Q: The target is a bacterial HTH arsR-type domain-containing protein: MTRRRPDAILISMKLEKAAKQLEALGNPTRLKVYRTLVRAGHGGMPVGRLQDKIGIAASTLSHHLHRLILTGLVSQERQATTLICRANYEIMHELLGFLADECCADAPAAASGEAAA
The starting minibinder is: SMSLREFMQLAFYVLNTMYAIIAEKASADTVRRLRRIFTNGSDAVASGNADAFERFLRDFRRFLREQGGDDDDDDIDFIDDFLDELRDRRRQ

Predicted starting complex, target first:
């Protein structure tokens, strides 16, 4: 009986996705943008208001948002005359869950002292 | 590597977000002008027309110069980078 999943295709897809998401968050400005949207809640925030909170040029914010959008961490939706930016909470929880999944699964039994009787 | 058409789609998506940022603070007249420019860009992407997309980039750059003055150099440089990359990909 195998102790590990040998299906490299599914594991590789999840790892690749998580790696891209972490790479996108590995910039202080993009992390600030992302956390600002996470704090805004499910309703998100107009992109102009986001720009005011971050304090960067329109071109710079657009570039950073696009990198987050490509990973699924952020979405945007046009509502009338505004563009609403949102954090994707399902994707956030999926990423955090992937990092924590199978915590300590390969560790030796910590209760080796119990067996030493 | 990214194809010419994929580049135009990506560039337009990024610039459309920039347009939304500007439009939230712009007058109605300015928004109407921007909408016309970006309709032309959308049409160029849909048809795969690189000449029309280059004209769109130049039209938006001109708009930025007229509205932002000399001090808005970062946004102009951003457009110039897209123009340079478009021209590079067209030579390939």
């Amino acid at each position: 009986m195998t102790r590990r999943r040998p299906d490299a295709i599914l594991i590789s897809m999840k790892l690749e996705k998580a790696a891209k998401q972490l790479e996108a968050l590995g910039n202080p400005t993009r992390l600030k943008v992302y956390r600002t949207l996470v704090r805004a809640g499910h309703g998100g925030m107009p992109v102009g208001r986001l720009q005011d909170k971050i304090g960067i040029a329109a071109s710079t914010l657009s570039h950073h948002l696009h990198r987050l959008i490509l990973t699924g961490l952020v979405s945007q939706e046009r509502q009338a005359t505004t563009l609403i930016c949102r954090a994707n909470y399902e994707i956030m929880h999926e990423l955090l869950g992937f990092l924590a999944d199978e915590c300590c699964a390969d560790a030796p039994a910590a209760a080796s002292g119990e067996a030493a009787a | 590597s990214m194809s010419l058409r994929e580049f135009m789609q990506l560039a337009f998506y990024v610039l459309n977000t920039m347009y939304a940022i500007i439009a939230e603070k712009a007058s109605a007249d300015t928004v109407r002008r921007l909408r016309r420019i970006f309709t032309n860009g959308s049409d160029a992407v849909a048809s795969g027309n690189a000449d029309a997309f280059e004209r769109f980039l130049r039209d938006f750059r001109r708009f930025l110069r007229e509205q932002g003055g000399d001090d808005d150099d970062d946004d102009i440089d951003f457009i110039d980078d897209f123009l340079d990359e478009l021209r590079d990909r067209r030579r390939q």

A: All structures and effects described here come from computation, not experiment.

Q: Binder E24, in helix 1, hydrogen-bonds to the backbone of target V47 and G48 and rests against V47 and T82. In which direction does E24M push predicted binding?

A: Sharply downward, with no reliable pose. Methionine cannot match a carboxylate's hydrogen bonds, which probably anchor this end of the helix.

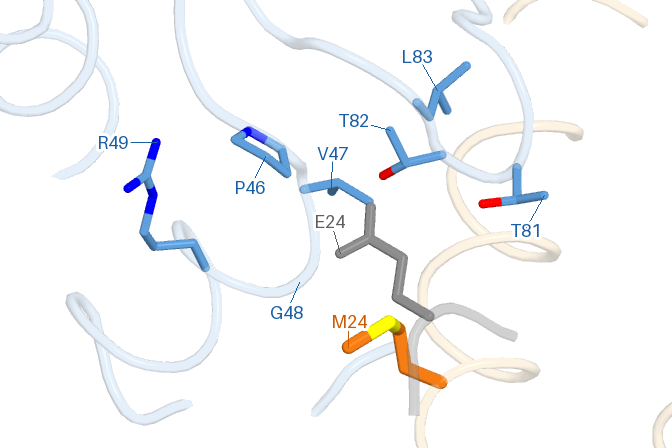
E24M near target V47, G48 and T82, with the old side chain gray, the new one orange and target residues blue. Only one of the repeated predictions is pictured each time, with dashes for its possible hydrogen bonds; the text goes by what most predictions agree on, which may be fewer bonds.

Q: Binder F78, in helix 4, lies against target S59. Is E24L with F78L a gain-of-affinity pair?

A: No, predicted affinity falls steeply, and the placement is uncertain. Either edit could contribute, but leucine, like methionine, removes E24's hydrogen bonds.

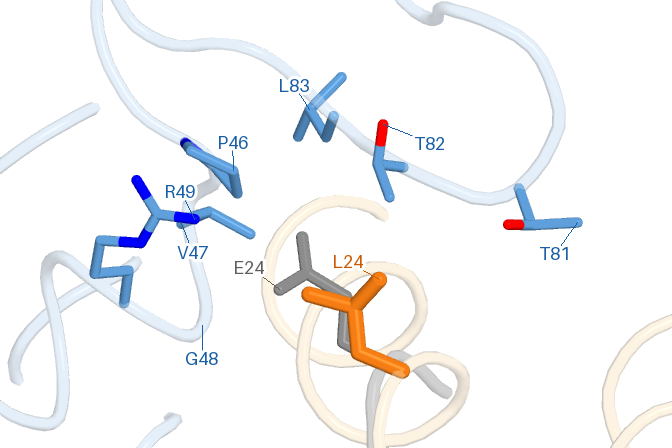
E24L, overlaid on the incumbent's pose, near target V47 and G48.

Q: Binder V14 touches target S62 and H66, with a backbone hydrogen bond to S62, while D74 grazes S59. Does V14I with D74E lose or gain affinity?

A: It gains predicted affinity and becomes the incumbent. I14 keeps the backbone bond and H66 contact, while E74 reaches target A57 and hydrogen-bonds to T60. Glutamate's extra length may help, though the credit is shared.

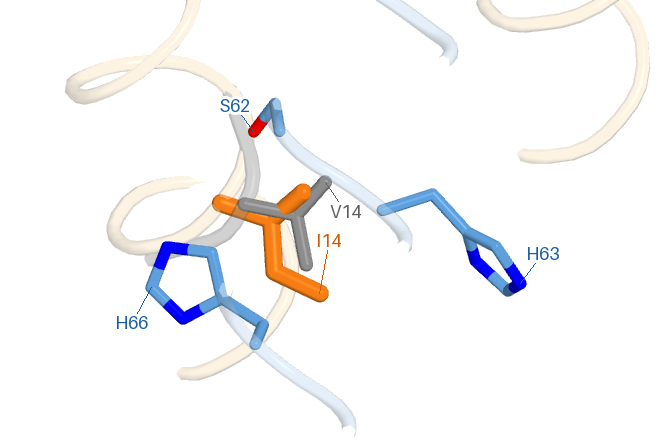
V14I beside target S62, H63 and H66.

Q: Binder F78 now meets target S59 and H63. Does E74L with F78I bind less well than the incumbent?

A: Yes, less well, by prediction. Both new side chains only skim the target and the T60 bond disappears, so lost polar contact and looser packing may both count.

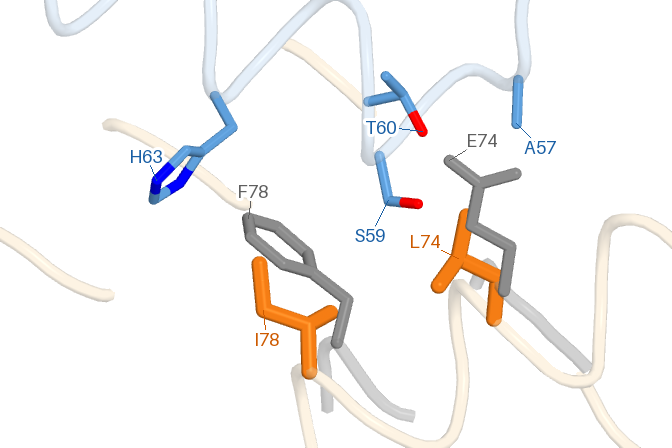
E74L and F78I near target A57, S59, T60 and H63.

Q: Binder T17, midway along helix 1, fits against target S62 and L83 and hydrogen-bonds to Q76. Which way does T17S push binding?

A: Far downward in the prediction, leaving no dependable pose. Serine keeps a hydroxyl, so threonine's methyl group probably supplies essential packing or holds that hydroxyl in place.

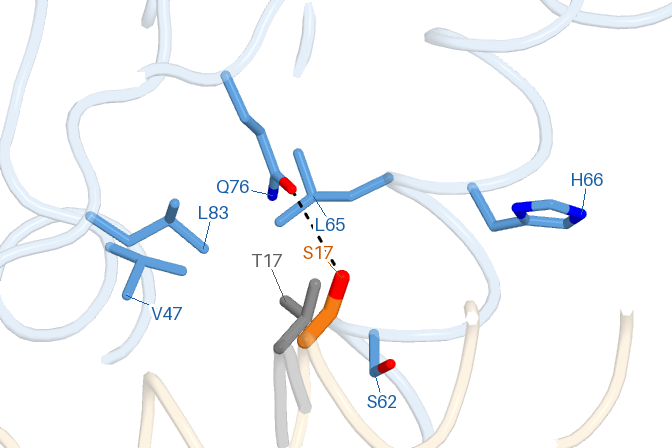
T17S among target S62, Q76 and L83.

Q: Binder K25 hydrogen-bonds to target Q51 and forms a salt bridge with D52. Is K25R a gain-of-affinity edit?

A: No, it reduces predicted affinity. The salt bridge survives, but the Q51 bond goes, as does binder Y13's bond to target Q76. Lysine's compact tip seems better at serving both Q51 and D52.

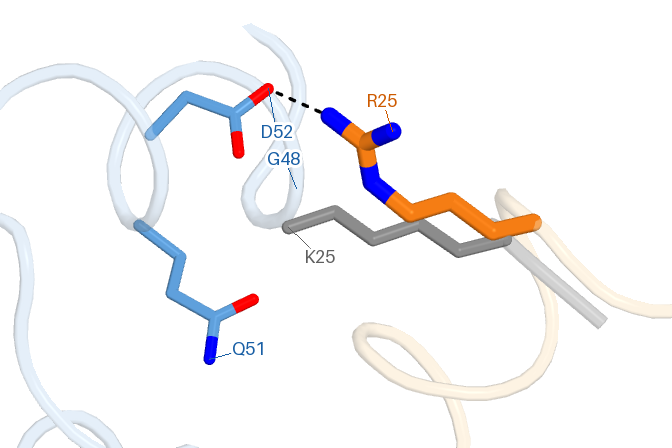
K25R beside target Q51 and D52.

Q: Binder E74 contacts target A57 and bonds to T60. Does E74M lose or gain affinity?

A: It loses predicted affinity, despite added contacts between binder E24 and target V47 and G48. Methionine merely brushes A57, S59 and T60. As with leucine, the site appears to miss a polar group.

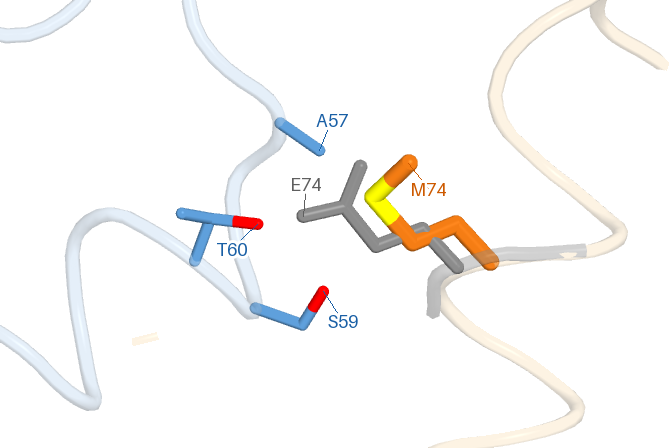
E74M near target A57, S59 and T60.

Q: Binder A20 sits against target L83. Does the A20S variant bind less well?

A: No, it is predicted to bind about as well, so alanine stays. Serine keeps L83 and hydrogen-bonds to target R78, and binder E24 gains contacts. These additions bring no evident benefit.

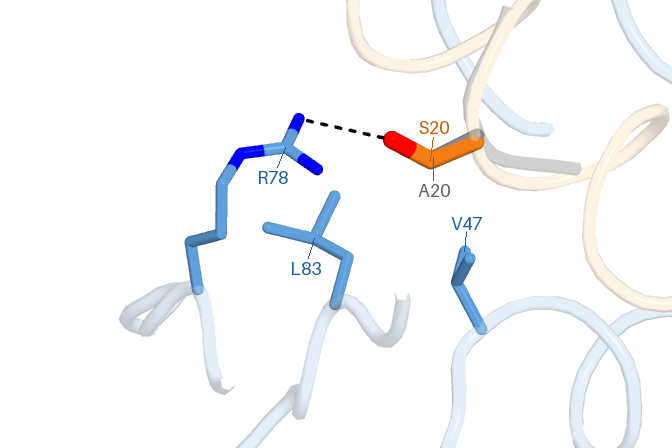
A20S near target R78 and L83.

Q: In which direction does K25L, at the binder lysine bridging target Q51 and D52, push binding?

A: Steeply downward, the prediction says, and no trustworthy pose emerges. Leucine offers neither charge nor a side-chain hydrogen bond, plausibly explaining why it fares worse than arginine.

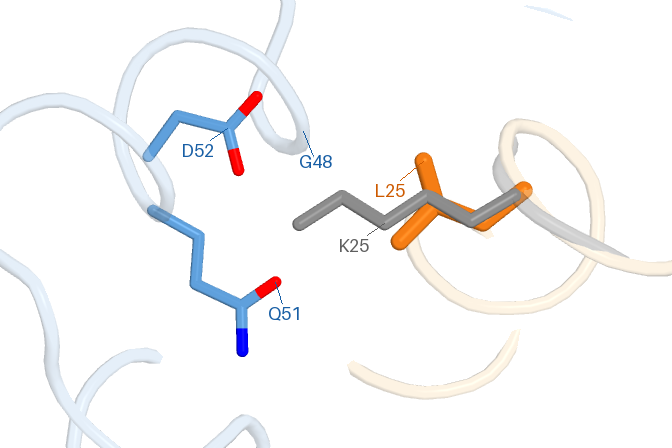
K25L, overlaid on the incumbent's pose, near target Q51 and D52.

Q: Binder Y13 touches and hydrogen-bonds to target Q76, while I22 hardly reaches A58. Do Y13H and I22K together raise affinity?

A: No, predicted affinity is essentially unchanged, and neither is kept. H13 grazes target H66, K22 stays marginal, and the backbone bond to target S62 shifts from binder I14 to M18. Y13's bond looks dispensable.

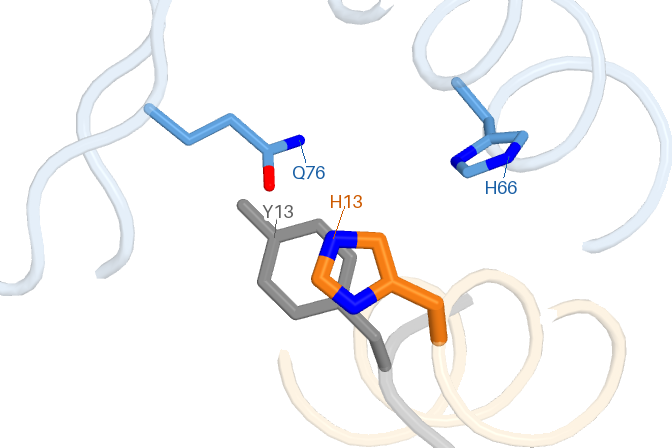
Y13H near target H66 and Q76.

Q: Binder F78 covers target S59 and H63. Does F78L alone lose or gain affinity?

A: Neither, by prediction, so F78 remains. Leucine keeps both contacts, while binder I14 shifts from target H66 to H63 and E24 engages V47. A ring seems unnecessary, which points to E24L as the problem in the earlier pair.

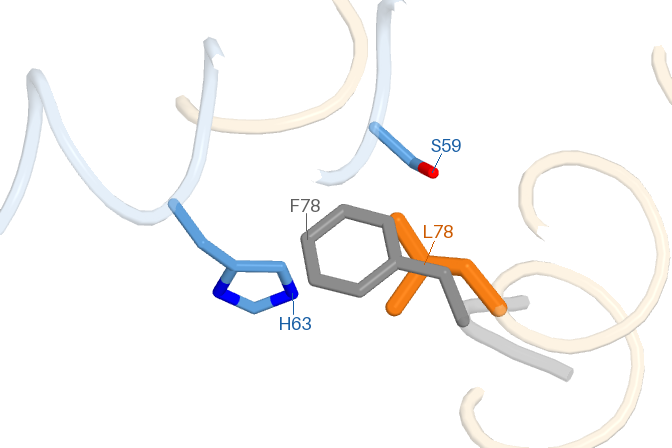
F78L beside target S59 and H63.

Q: Binder D75 hydrogen-bonds to target S59's backbone and side chain, and K25 holds Q51 and D52. Does K25M with D75N bind less well?

A: Yes, far less well in the prediction, with no settled pose. Losing lysine's charge could suffice, judging by K25L, so the effect of D75N remains unknown.

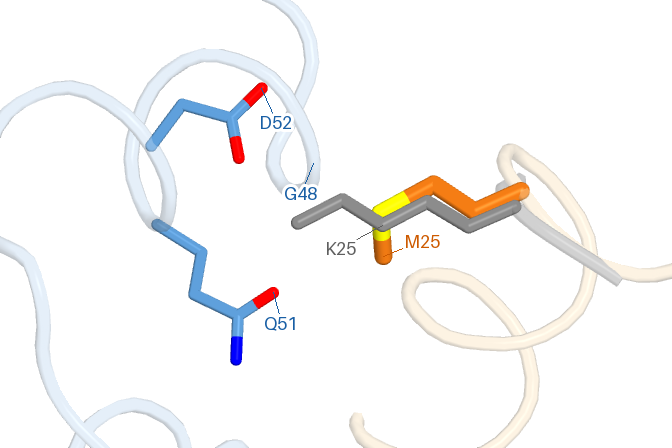
K25M, overlaid on the incumbent's pose, near target Q51 and D52.

Q: Binder N16, in helix 1, only brushes target R78. Which way does N16R push binding?

A: Downward, as computed. The new arginine sits close to R78, where like charges probably repel, and binder Y13 loses its bond to target Q76.

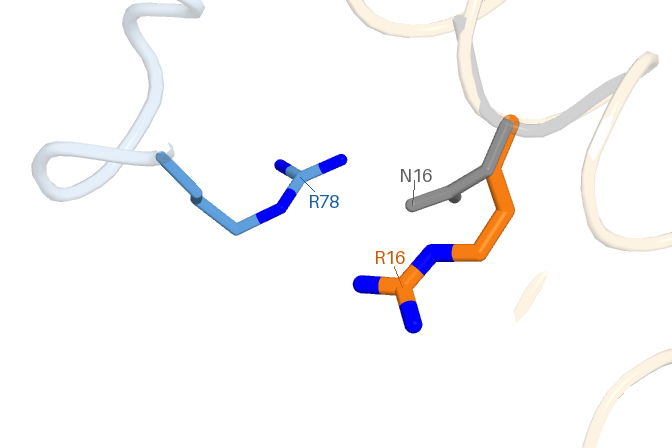
N16R beside target R78.

Q: Is N16F, at that same lightly touching binder position, a gain-of-affinity edit?

A: No, it lowers predicted affinity. The ring lies against target R78, and the Y13 bond is lost again. Repulsion cannot explain this one; perhaps bulk without a suitable polar group sits poorly here.

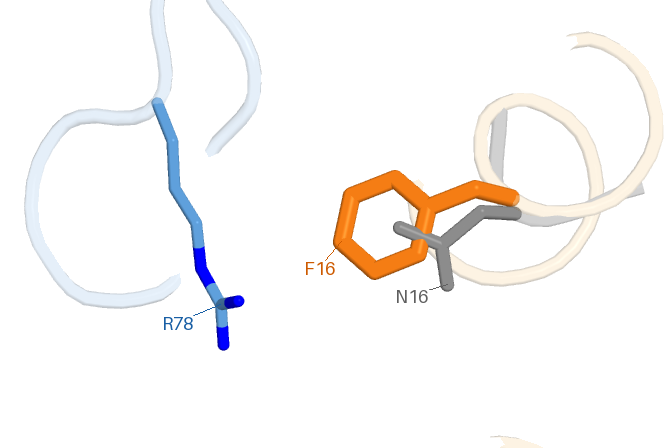
N16F beside target R78.

Q: Binder L10, in helix 1, lay against target H66 at the start but has no consistent contact in the incumbent. Does L10E lose or gain affinity?

A: It gains greatly in predicted affinity and becomes the incumbent. Glutamate both rests against H66 and hydrogen-bonds to it. A carboxylate suits histidine, and likely turns a loose contact into an anchor.

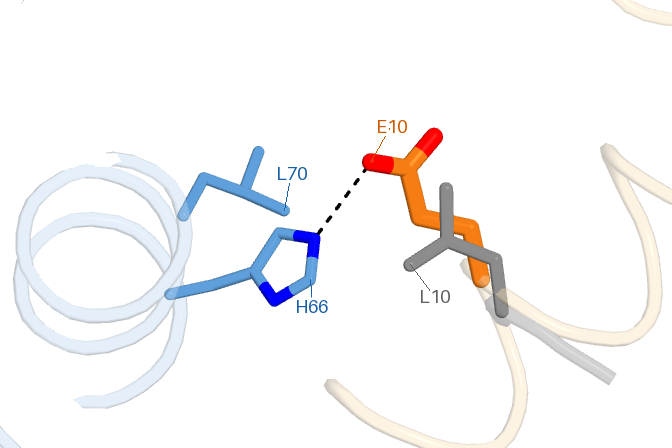
L10E near target H66 and L70.

Q: In this incumbent, binder Y13 touches target H66 and I69 and bonds to Q76. Does the Y13I variant bind less well?

A: No, about equally well by prediction, and tyrosine stays. Isoleucine only skims H66, again suggesting that Y13's contacts contribute little.

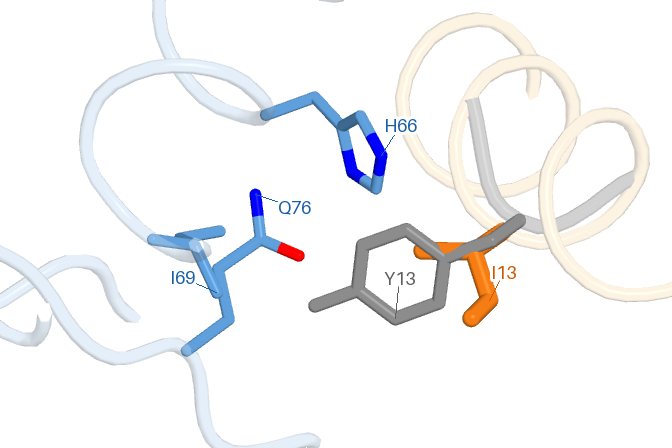
Y13I near target H66, I69 and Q76.

Q: Binder E10 bonds to target H66, and E24 to the backbone of G48. In which direction do E10H and E24W push binding?

A: Strongly downward, as modelled. H10 preserves the H66 contacts. W24 lies against target P46, G48 and R49 without the backbone bond, and binder Y13 and K25 lose their bonds to target Q76 and Q51. Earlier results cast suspicion on E24W, though E10H may contribute.

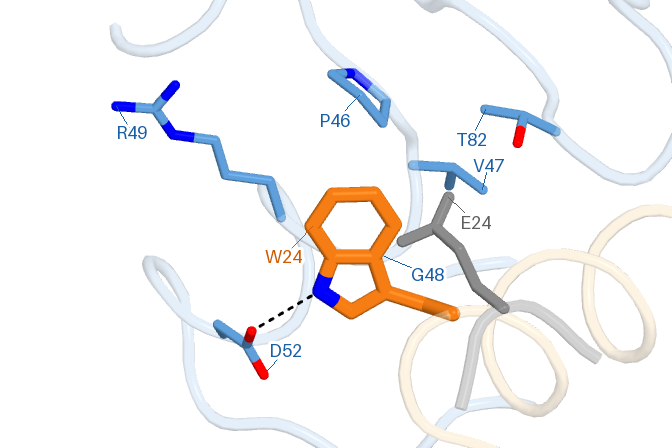
E24W near target P46, G48 and R49.

Q: Binder N16 grazes target R78, and L86, in helix 4, makes no lasting contact. Is N16Y with L86F a gain-of-affinity pair?

A: No, predicted affinity holds about level, and neither is adopted. Y16 touches target R78 and L83 and hydrogen-bonds to R78, while F86 stays off the interface. The hydroxyl may offset the cost seen with phenylalanine, although it is not tested alone.

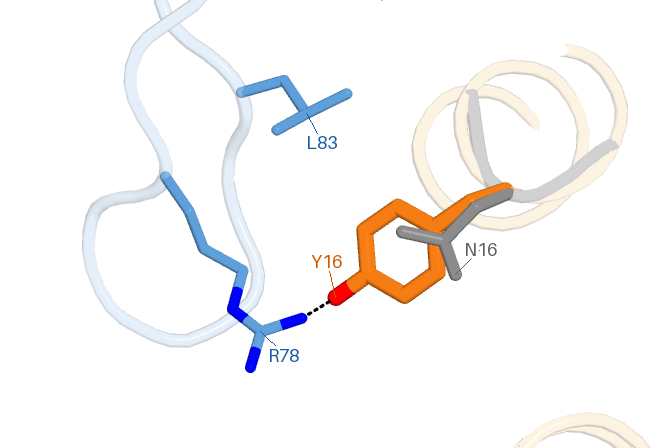
N16Y near target R78 and L83.

Q: Which candidate is best overall?

A: The one carrying L10E, V14I and D74E, with a confidently modelled interface and much better predicted binding than the start: SMSLREFMQEAFYILNTMYAIIAEKASADTVRRLRRIFTNGSDAVASGNADAFERFLRDFRRFLREQGGDDDDEDIDFIDDFLDELRDRRRQ

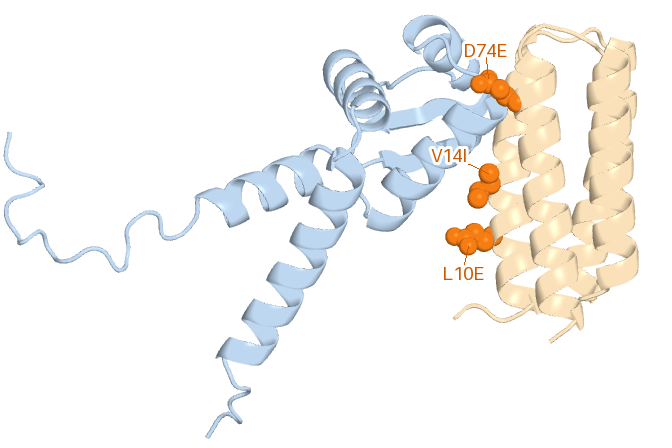
The final complex, target pale blue and binder pale orange, with side chains that differ from the start as orange spheres.

Q: What does this target want from a binder?

A: The predictions favor a helix held by well-matched polar side chains: glutamate at binder position 10 for target H66, threonine at 17 for S62, Q76 and L83, glutamate at 24 for the backbone around G48, and lysine at 25 for Q51 and D52. Between these, binder I14, M18 and I21 supply hydrophobic packing, though the last two are never varied. On helix 4, they favor glutamate at 74 near target A57 and T60, and phenylalanine or leucine at 78 against S59 and H63, with binder D75 also bonding to S59.

Binder position 13 tolerates change, and 20 accepts alanine or serine. The predictions argue against hydrophobic replacements at 24, 25 or 74, serine at 17, arginine at 25, and arginine or phenylalanine at 16, facing target R78.